User: An arginine on a helix of my target, a DUF937 domain-containing protein from Microvirga, meets both chains of an antibody Fv. How is it held?

Target: MYGPSASSIDPSSPIAVAVGALLTSRGGKEHGEGLRQLLDRFIHCGHGAIAQSWVGLGDNQPVTPNHLEEALGPATIYALARQSGLPSQELLTELSRHLPGIVDKLTPLGQVPDAHKTHQPPEP

Starting Fv: VH: QVQLQQWGAGLLKPSETLSLTCAVYGVSDNEYSWYWIRQPPGKGLEWIGEITNSRRTNYNPSLKSRVTISVDTSKNQFSLKLSSVTAADTAVYYCARLEFEEEGNEIVMKEIWGQGTMVTVSS VL: DIQMTQSPSSLSASVGDRVTITCRASQSISKYLNWYQQKPGKAPKLLIYAASKLQSGVPSRFSGSGSGTDFTLTISSLQPEDFATYYCQQISELLPTFGQGTKLEIK

Backbone model:
Amino acid sequence: MYGPSASSIDPSSPIAVAVGALLTSRGGKEHGEGLRQLLDRFIHCGHGAIAQSWVGLGDNQPVTPNHLEEALGPATIYALARQSGLPSQELLTELSRHLPGIVDKLTPLGQVPDAHKTHQPPEP
Amino acid sequence: QVQLQQWGAGLLKPSETLSLTCAVYGVSDNEYSWYWIRQPPGKGLEWIGEITNSRRTNYNPSLKSRVTISVDTSKNQFSLKLSSVTAADTAVYYCARLEFEEEGNEIVMKEIWGQGTMVTVSS
Amino acid sequence: DIQMTQSPSSLSASVGDRVTITCRASQSISKYLNWYQQKPGKAPKLLIYAASKLQSGVPSRFSGSGSGTDFTLTISSLQPEDFATYYCQQISELLPTFGQGTKLEIK
């Protein structure tokens, strides 16, 4: 039987591609840095409590497509839509369904993994 | 300065294969997709297709059976092939690259276009 | 496919005029609409993305508005270099589609 409650996401599926792209920093190398950037975007747009609940050990707060649109911005959404093959509206819906649980799984100790081992910041 | 330069044969006979190449000059550390767009003389723009940095291709359904877009990553180039051309394929063909850059606290979209190649399919 | 209909197909205006060009989508595209300027013999140039966000390096006299199905490009005080053809483009779906264009000519 099919089931919308399947416990795993096919890694080649459009939503898996989109989440992978979203959680990878610009330049495509490190998942922890991308996750921190995602959380910072939610904090910056005023929805930090929602995203921080996904990292915390308590219940995850839901996120709406509109919250995602505000946090990510239209350029990011367009890029993810092209990379995943999902139209933008469907992408936002699928992210709203899956992103809280994925972030929760990536933060099993209630903390963002340490990802500040970036190569070298630009010199001023 | 990021710039695109495109080249390929501009005069074809019916049934031949159109083949164009587009290269990026300059350094960019942005995520990107590569497009082809065409414009028949005196008419509007028609999107042909794209290839993403993950190598997903998306093609205009009206052209899908005849179109191939591919990338040579070692040369930072991509190409368009359009098979079985007819006079209806006469157009200026543009390559374009989609870039994303940080400006302040947001990611902004930028497009960079090639100079265009006029392709004429004779009768 | 989402059809994009521009209005008018051409217009004449004088330097200094306020110009408004409209674009209508056959179904909702939210705010996923771009505006381009194209001069003869040149590639299109992106002016506005996401309906209202001004591209870097584009003069502030250009502005965009709208969401859903109805969108507007406004030039607040027309300059000589603004005479061109303008295209809208939806990017809401995987097949981006363009409007037929609006040719802006000097009166």
């Amino acid at each position: 039987m099919y089931g919308p409650s399947a416990s795993s996401i096919d890694p080649s599926s459009p939503i898996a591609v989109a989440v992978g792209a979203l959680l990878t920093s610009r330049g495509g190398k490190e998942h922890g840095e991308g996750l921190r950037q995602l959380l910072d975007r939610f904090i910056h747009c005023g929805h930090g409590a929602i995203a921080q609940s996904w990292v915390g050990l308590g219940d995850n707060q839901p996120v709406t497509p509109n919250h995602l649109e505000e946090a990510l911005g239209p350029a990011t959404i367009y890029a993810l839509a092209r990379q995943s093959g999902l139209p933008s509206q469907e992408l936002l819906t699928e992210l709203s369904r899956h992103l809280p649980g994925i972030v929760d799984k990536l933060t099993p100790l209630g903390q963002v993994p340490d990802a500040h081992k970036t190569h070298q910041p630009p010199e001023p | 300065q990021v710039q695109l330069q495109q080249w390929g044969a501009g005069l074809l006979k019916p049934s031949e294969t159109l083949s164009l190449t587009c290269a990026v000059y300059g350094v960019s550390d942005n995520e990107y997709s590569w497009y082809w767009i065409r414009q028949p003389p005196g008419k509007g723009l028609e999107w042909i297709g794209e290839i993403t940095n993950s190598r997903r291709t998306n093609y205009n359904p009206s052209l899908k059976s005849r179109v191939t877009i591919s990338v040579d990553t070692s040369k930072n180039q991509f190409s368009l092939k359009l098979s079985s051309v007819t006079a209806a394929d006469t157009a200026v063909y543009y390559c374009a690259r989609l870039e994303f850059e940080e400006e302040g606290n947001e990611i902004v979209m930028k497009e960079i276009w090639g100079q265009g190649t006029m392709v004429t399919v004779s009768s | 496919d989402i059809q994009m209909t521009q209005s008018p197909s051409s217009l004449s205006a004088s330097v200094g005029d306020r110009v408004t060009i409209t674009c209508r989508a056959s179904q909702s595209i939210s705010k996923y609409l771009n505006w381009y300027q194209q001069k003869p013999g040149k590639a299109p140039k992106l002016l506005i993305y996401a309906a209202s966000k001004l591209q870097s390096g584009v003069p502030s006299r250009f502005s965009g508005s709208g969401s859903g199905t109805d969108f507007t490009l406004t030039i607040s005080s027309l300059q000589p270099e603004d005479f061109a053809t303008y295209y809208c483009q939806q990017i809401s779906e995987l097949l981006p589609t363009f409007g037929q264009g609006t040719k802006l000519e000097i009166k």

Expert: Target Arg82 forms a salt bridge with heavy-chain Glu50 and hydrogen-bonds to the light-chain backbone. Numbering runs sequentially along each chain. All structures here, and all verdicts on binding, are computed rather than measured.

User: Explain what heavy-chain p.Asp29Ser with light-chain p.Pro96Ser does to binding.

Expert: It greatly impairs predicted binding. Originally, the aspartate grazes target Arg26 and Gly27, and the proline grazes Arg82. The variant has no reliable pose, which such faint contacts don't explain.

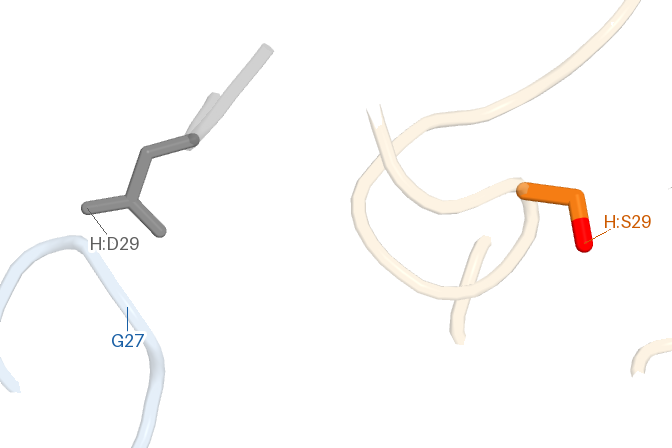
Heavy-chain p.Asp29Ser is overlaid on the earlier pose, with the old side chain gray, the new one orange and target Gly27 blue. Only one of the repeated predictions is pictured each time, with dashes for its possible hydrogen bonds; a bond that most other predictions lack is treated as absent in the text.

User: Is heavy-chain p.Ile107Pro with light-chain p.Ala50Thr an improvement over the baseline?

Expert: No, it's predicted to be on par. Proline keeps isoleucine's contact with target Ala75 but loses Arg41, while threonine sits against target Pro74 as alanine does. The starting design remains the baseline.

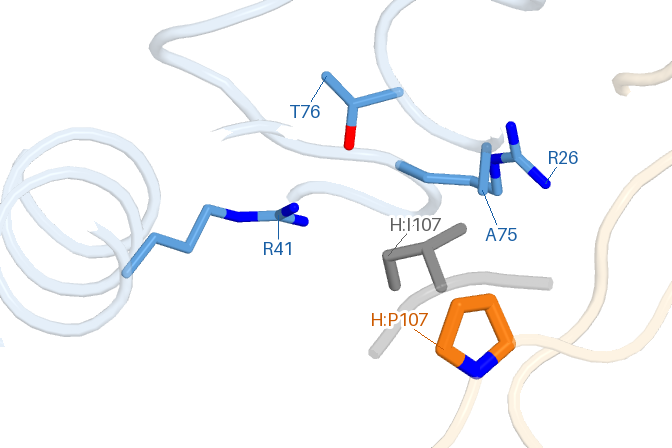
Heavy-chain p.Ile107Pro is shown with target Arg26, Arg41, Ala75 and Thr76.

User: What do heavy-chain p.Phe100Ile and light-chain p.Ser30Thr do to the strength of the complex?

Expert: Nothing notable is predicted. The smaller isoleucine still covers target Ala75 and Ala79 but misses Tyr78. Threonine brushes target Glu69, losing serine's faint touch on Gln89. New packing by heavy-chain Tyr32 may compensate.

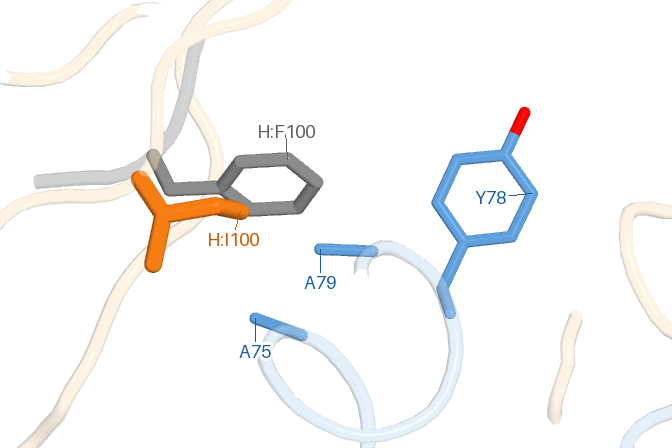
Heavy-chain p.Phe100Ile is shown with target Ala75, Tyr78 and Ala79.

User: Could heavy-chain p.Glu50Lys with light-chain p.Leu94Trp boost affinity?

Expert: No, predicted binding falls sharply, and no credible pose emerges. Lysine replaces the salt-bridge partner of target Arg82 with a like charge, and tryptophan may be too bulky where leucine meets target Gly85. Either could be responsible.

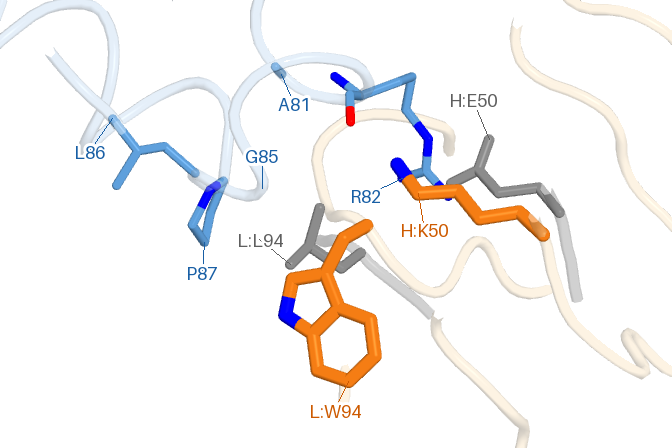
Light-chain p.Leu94Trp and heavy-chain p.Glu50Lys are overlaid on the earlier pose, with target Arg82, Gly85 and Pro87.

User: Explain how heavy-chain p.Phe100Ile with light-chain p.Ser92Thr affects binding.

Expert: It impairs predicted binding and leaves the pose uncertain. Since the same isoleucine is tolerated in another pairing, suspicion falls on threonine or the combination. Its branched side chain might disturb the backbone hydrogen bond that serine makes with target Ser88.

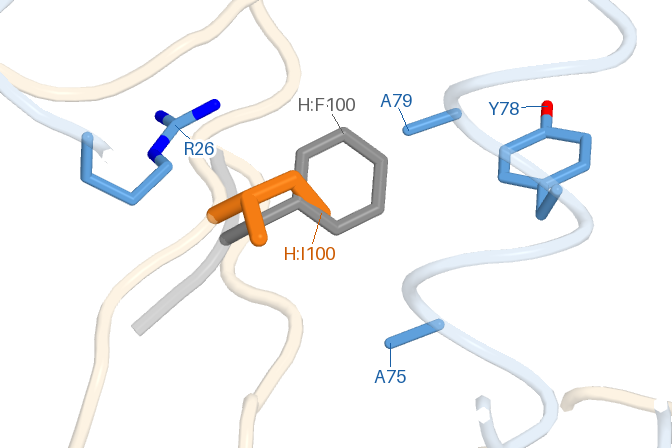
Heavy-chain p.Phe100Ile appears with target Arg26, Ala75, Tyr78 and Ala79.

User: Does the variant with heavy-chain p.Phe100Leu and p.Ile107Leu improve on the baseline?

Expert: No, it's predicted to be a large step backward, without a dependable pose. Both original residues rest on target Ala75, with phenylalanine also reaching Tyr78 and Ala79, and isoleucine Arg41. Leucine is hydrophobic too, so shape may be the problem.

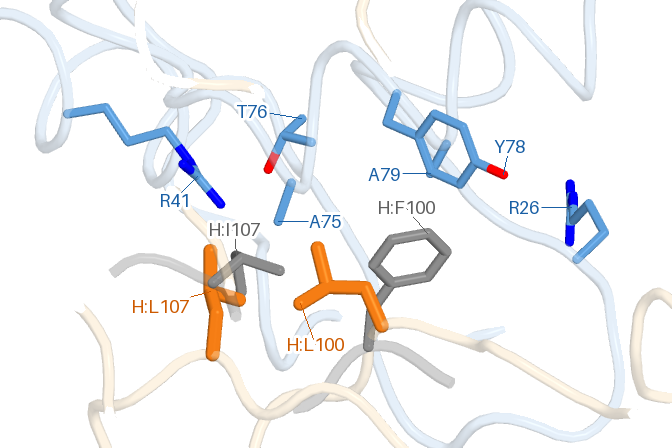
Heavy-chain p.Phe100Leu and p.Ile107Leu appear with target Arg41, Ala75, Tyr78 and Ala79.

User: What do heavy-chain p.Glu31Ile and light-chain p.Glu93Asp do to the complex?

Expert: They strengthen it in the predictions, and this variant becomes the baseline. Isoleucine trades glutamate's hydrogen bond to target Gln83 for packing, while aspartate preserves the backbone bond to target Arg82. Heavy-chain Thr52 now leans on that arginine, and heavy-chain Asn53 hydrogen-bonds to the glutamine. A nonpolar side chain may be easier to bury here than a charge, though neither swap is tested alone.

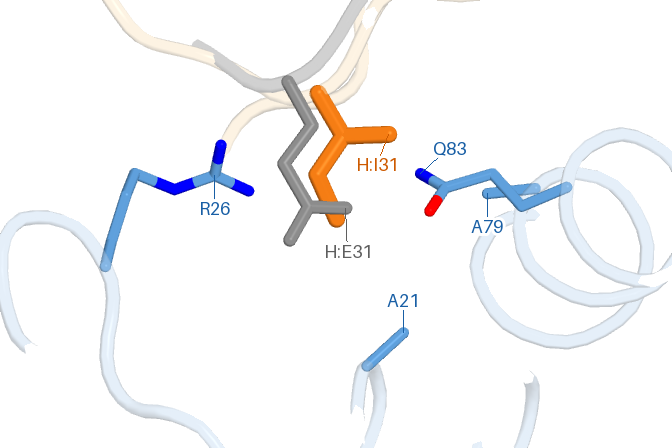
Heavy-chain p.Glu31Ile is shown with target Ala21, Arg26, Ala79 and Gln83.

User: Could heavy-chain p.Asn30Gly and p.Ser54Asn raise affinity?

Expert: Yes, they're expected to, and both join the baseline. Where serine only skims target Gln83, the longer asparagine lies against it and hydrogen-bonds to its backbone and side chain. An amide can both donate and accept such bonds, which plausibly helps. Glycine, replacing a residue with no steady contact by now, just grazes target Arg26, but may contribute too.

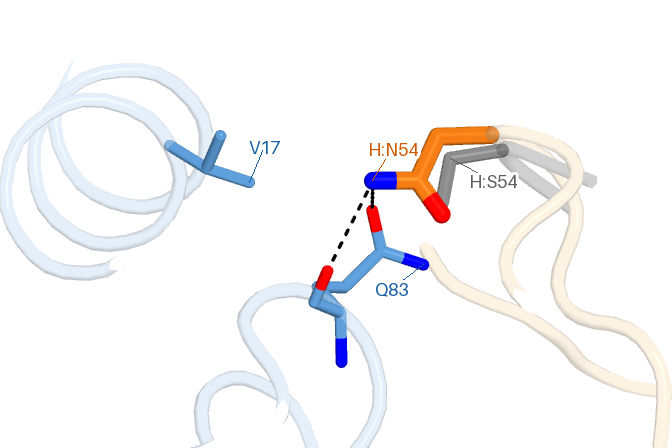
Heavy-chain p.Ser54Asn is shown with target Val17 and Gln83.

User: Explain what heavy-chain p.Gly30Asn and p.Glu101Pro do to binding.

Expert: They leave predicted binding about unchanged. Asparagine settles more closely against target Arg26, which proline, like glutamate, hardly reaches. Heavy-chain Ile31 loses its packing and heavy-chain Asn54 loses one bond to target Gln83, perhaps cancelling the gains.

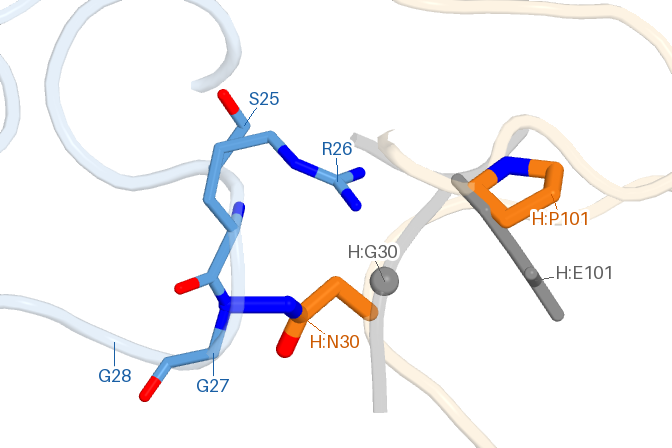
Heavy-chain p.Gly30Asn and p.Glu101Pro appear with target Ser25, Arg26, Gly27 and Gly28.

User: Is heavy-chain p.Gly30Asn with heavy-chain p.Asn53Ser an improvement?

Expert: No, it's modelled as on par. The restored asparagine only brushes target Arg26, as glycine does. Serine maintains the hydrogen bond to target Gln83, so a smaller polar group seems sufficient there.

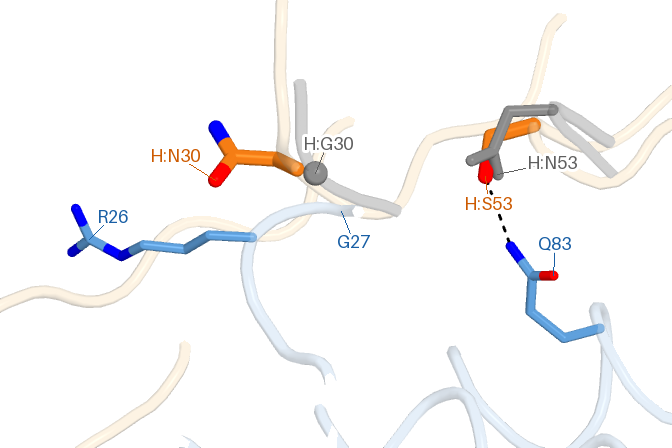
Heavy-chain p.Asn53Ser and p.Gly30Asn appear with target Arg26, Gly27 and Gln83.

User: How do heavy-chain p.Arg56Ser and light-chain p.Pro96Tyr affect the strength of the complex?

Expert: They're predicted to weaken it. Serine gives up the long arginine's packing against target Ser84 and Gly85. Tyrosine keeps the packing proline now has with target Arg82 and adds a hydrogen bond, but light-chain Ser92 and Asp93 each lose a backbone bond. Lost reach or crowding by the ring could explain the decline.

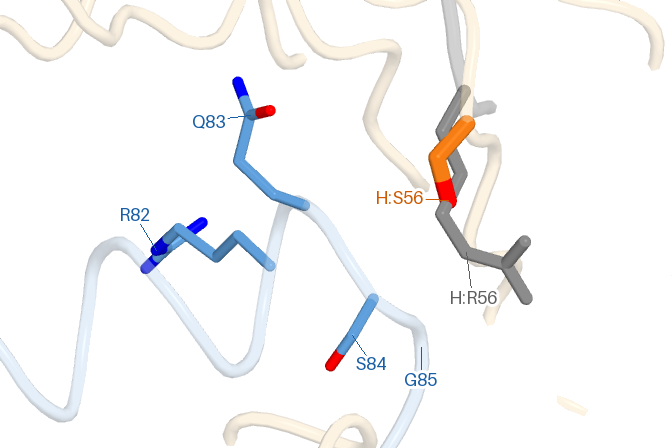
Heavy-chain p.Arg56Ser is shown with target Arg82, Gln83, Ser84 and Gly85.

User: Could heavy-chain p.Phe100Asp and p.Glu102Pro boost affinity?

Expert: No, binding is expected to stay level, although the pose shifts. Aspartate abandons target Tyr78 and Ala79 but hydrogen-bonds to Ala75 and Thr76, near a helix's start, where negative charge is often welcome. That may offset the lost ring. Proline drops glutamate's bond to target Gln37.

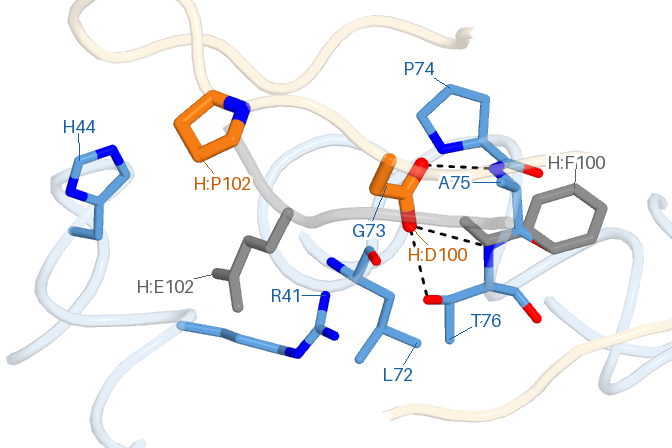
Heavy-chain p.Phe100Asp and p.Glu102Pro appear with target Gly73, Ala75 and Thr76, with the old binder overlaid on the new pose.

User: Explain the effect of heavy-chain p.Asn58Trp with heavy-chain p.Phe100Val.

Expert: The pair impairs predicted binding. Tryptophan retains the bond to target Arg82's backbone and adds packing there and on Gly85. Valine loses target Tyr78, but so do the tolerated isoleucine and aspartate, so that alone is no explanation. Tryptophan's bulk might unsettle heavy-chain Asn54 and Arg56, whose contacts change.

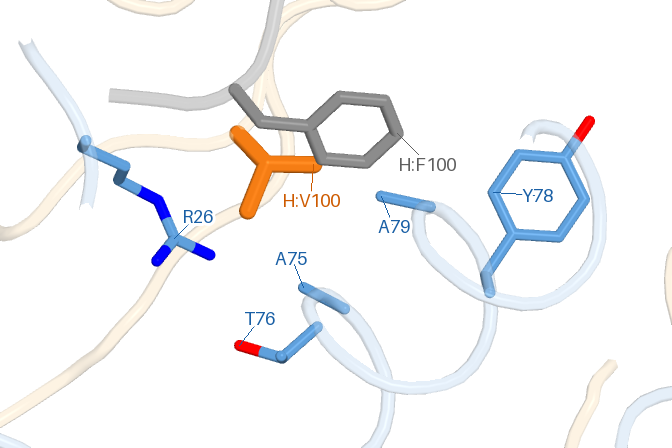
Heavy-chain p.Phe100Val is shown with target Arg26, Ala75, Tyr78 and Ala79.

User: Do light-chain p.Lys31Ser and p.Asp93Gly improve on the baseline?

Expert: No, predicted binding is comparable. Serine loses only lysine's glancing contact with target Pro74. Glycine keeps the bond to target Arg82, presumably because it needs only the backbone.

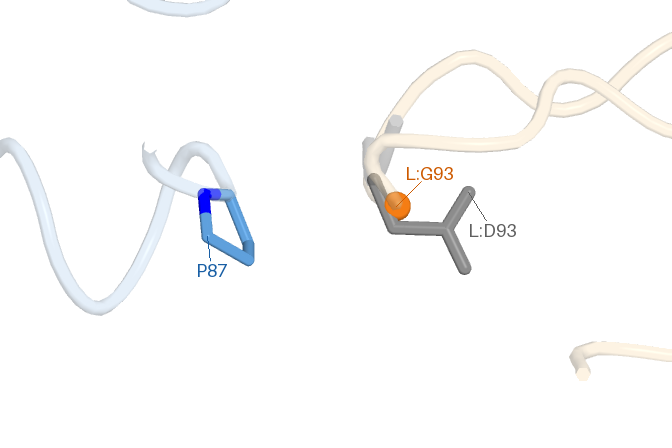
Light-chain p.Asp93Gly is shown with target Pro87.

User: Which design comes out best?

Expert: The one carrying heavy-chain p.Asn30Gly, p.Glu31Ile and p.Ser54Asn with light-chain p.Glu93Asp. It is predicted to bind far better than the start, with moderate confidence in its interface.

Its sequence: VH: QVQLQQWGAGLLKPSETLSLTCAVYGVSDGIYSWYWIRQPPGKGLEWIGEITNNRRTNYNPSLKSRVTISVDTSKNQFSLKLSSVTAADTAVYYCARLEFEEEGNEIVMKEIWGQGTMVTVSS VL: DIQMTQSPSSLSASVGDRVTITCRASQSISKYLNWYQQKPGKAPKLLIYAASKLQSGVPSRFSGSGSGTDFTLTISSLQPEDFATYYCQQISDLLPTFGQGTKLEIK

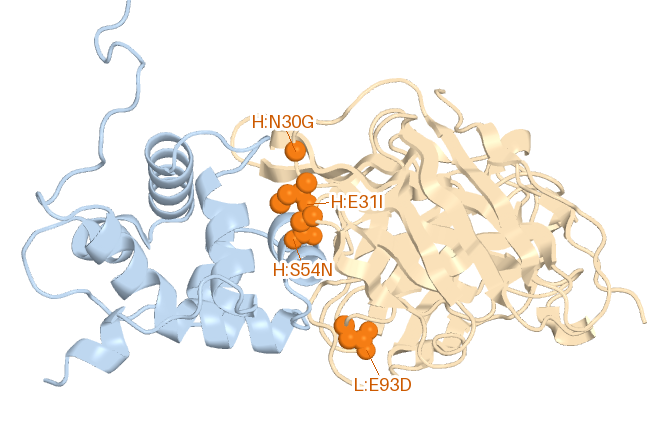
The whole complex shows the target in pale blue, the binder in pale orange and the changed side chains as orange spheres.

User: What does this target want from a binder?

Expert: The predictions favor surrounding target Arg82 with an acid at heavy-chain 50 and backbone bonds from light-chain 93 and 94. For target Gln83, they favor nonpolar packing at heavy-chain 31 and polar partners at heavy-chain 53 and 54, with the long heavy-chain Arg56 alongside.

Hydrophobic heavy-chain Leu98, Phe100, Ile107 and Met109, with light-chain Ile91, cover the patch around target Ala75 and Tyr78, though the phenylalanine is replaceable in some pairings. Light-chain Tyr32 and Ser92 hydrogen-bond to target Glu69 and Ser88.

Because the swaps come in pairs, the warnings are tentative. The predictions disfavor positive charge at heavy-chain 50, bulky aromatics around target Arg82, branching at light-chain 92, leucines at both heavy-chain 100 and 107, and serines at both heavy-chain 29 and light-chain 96.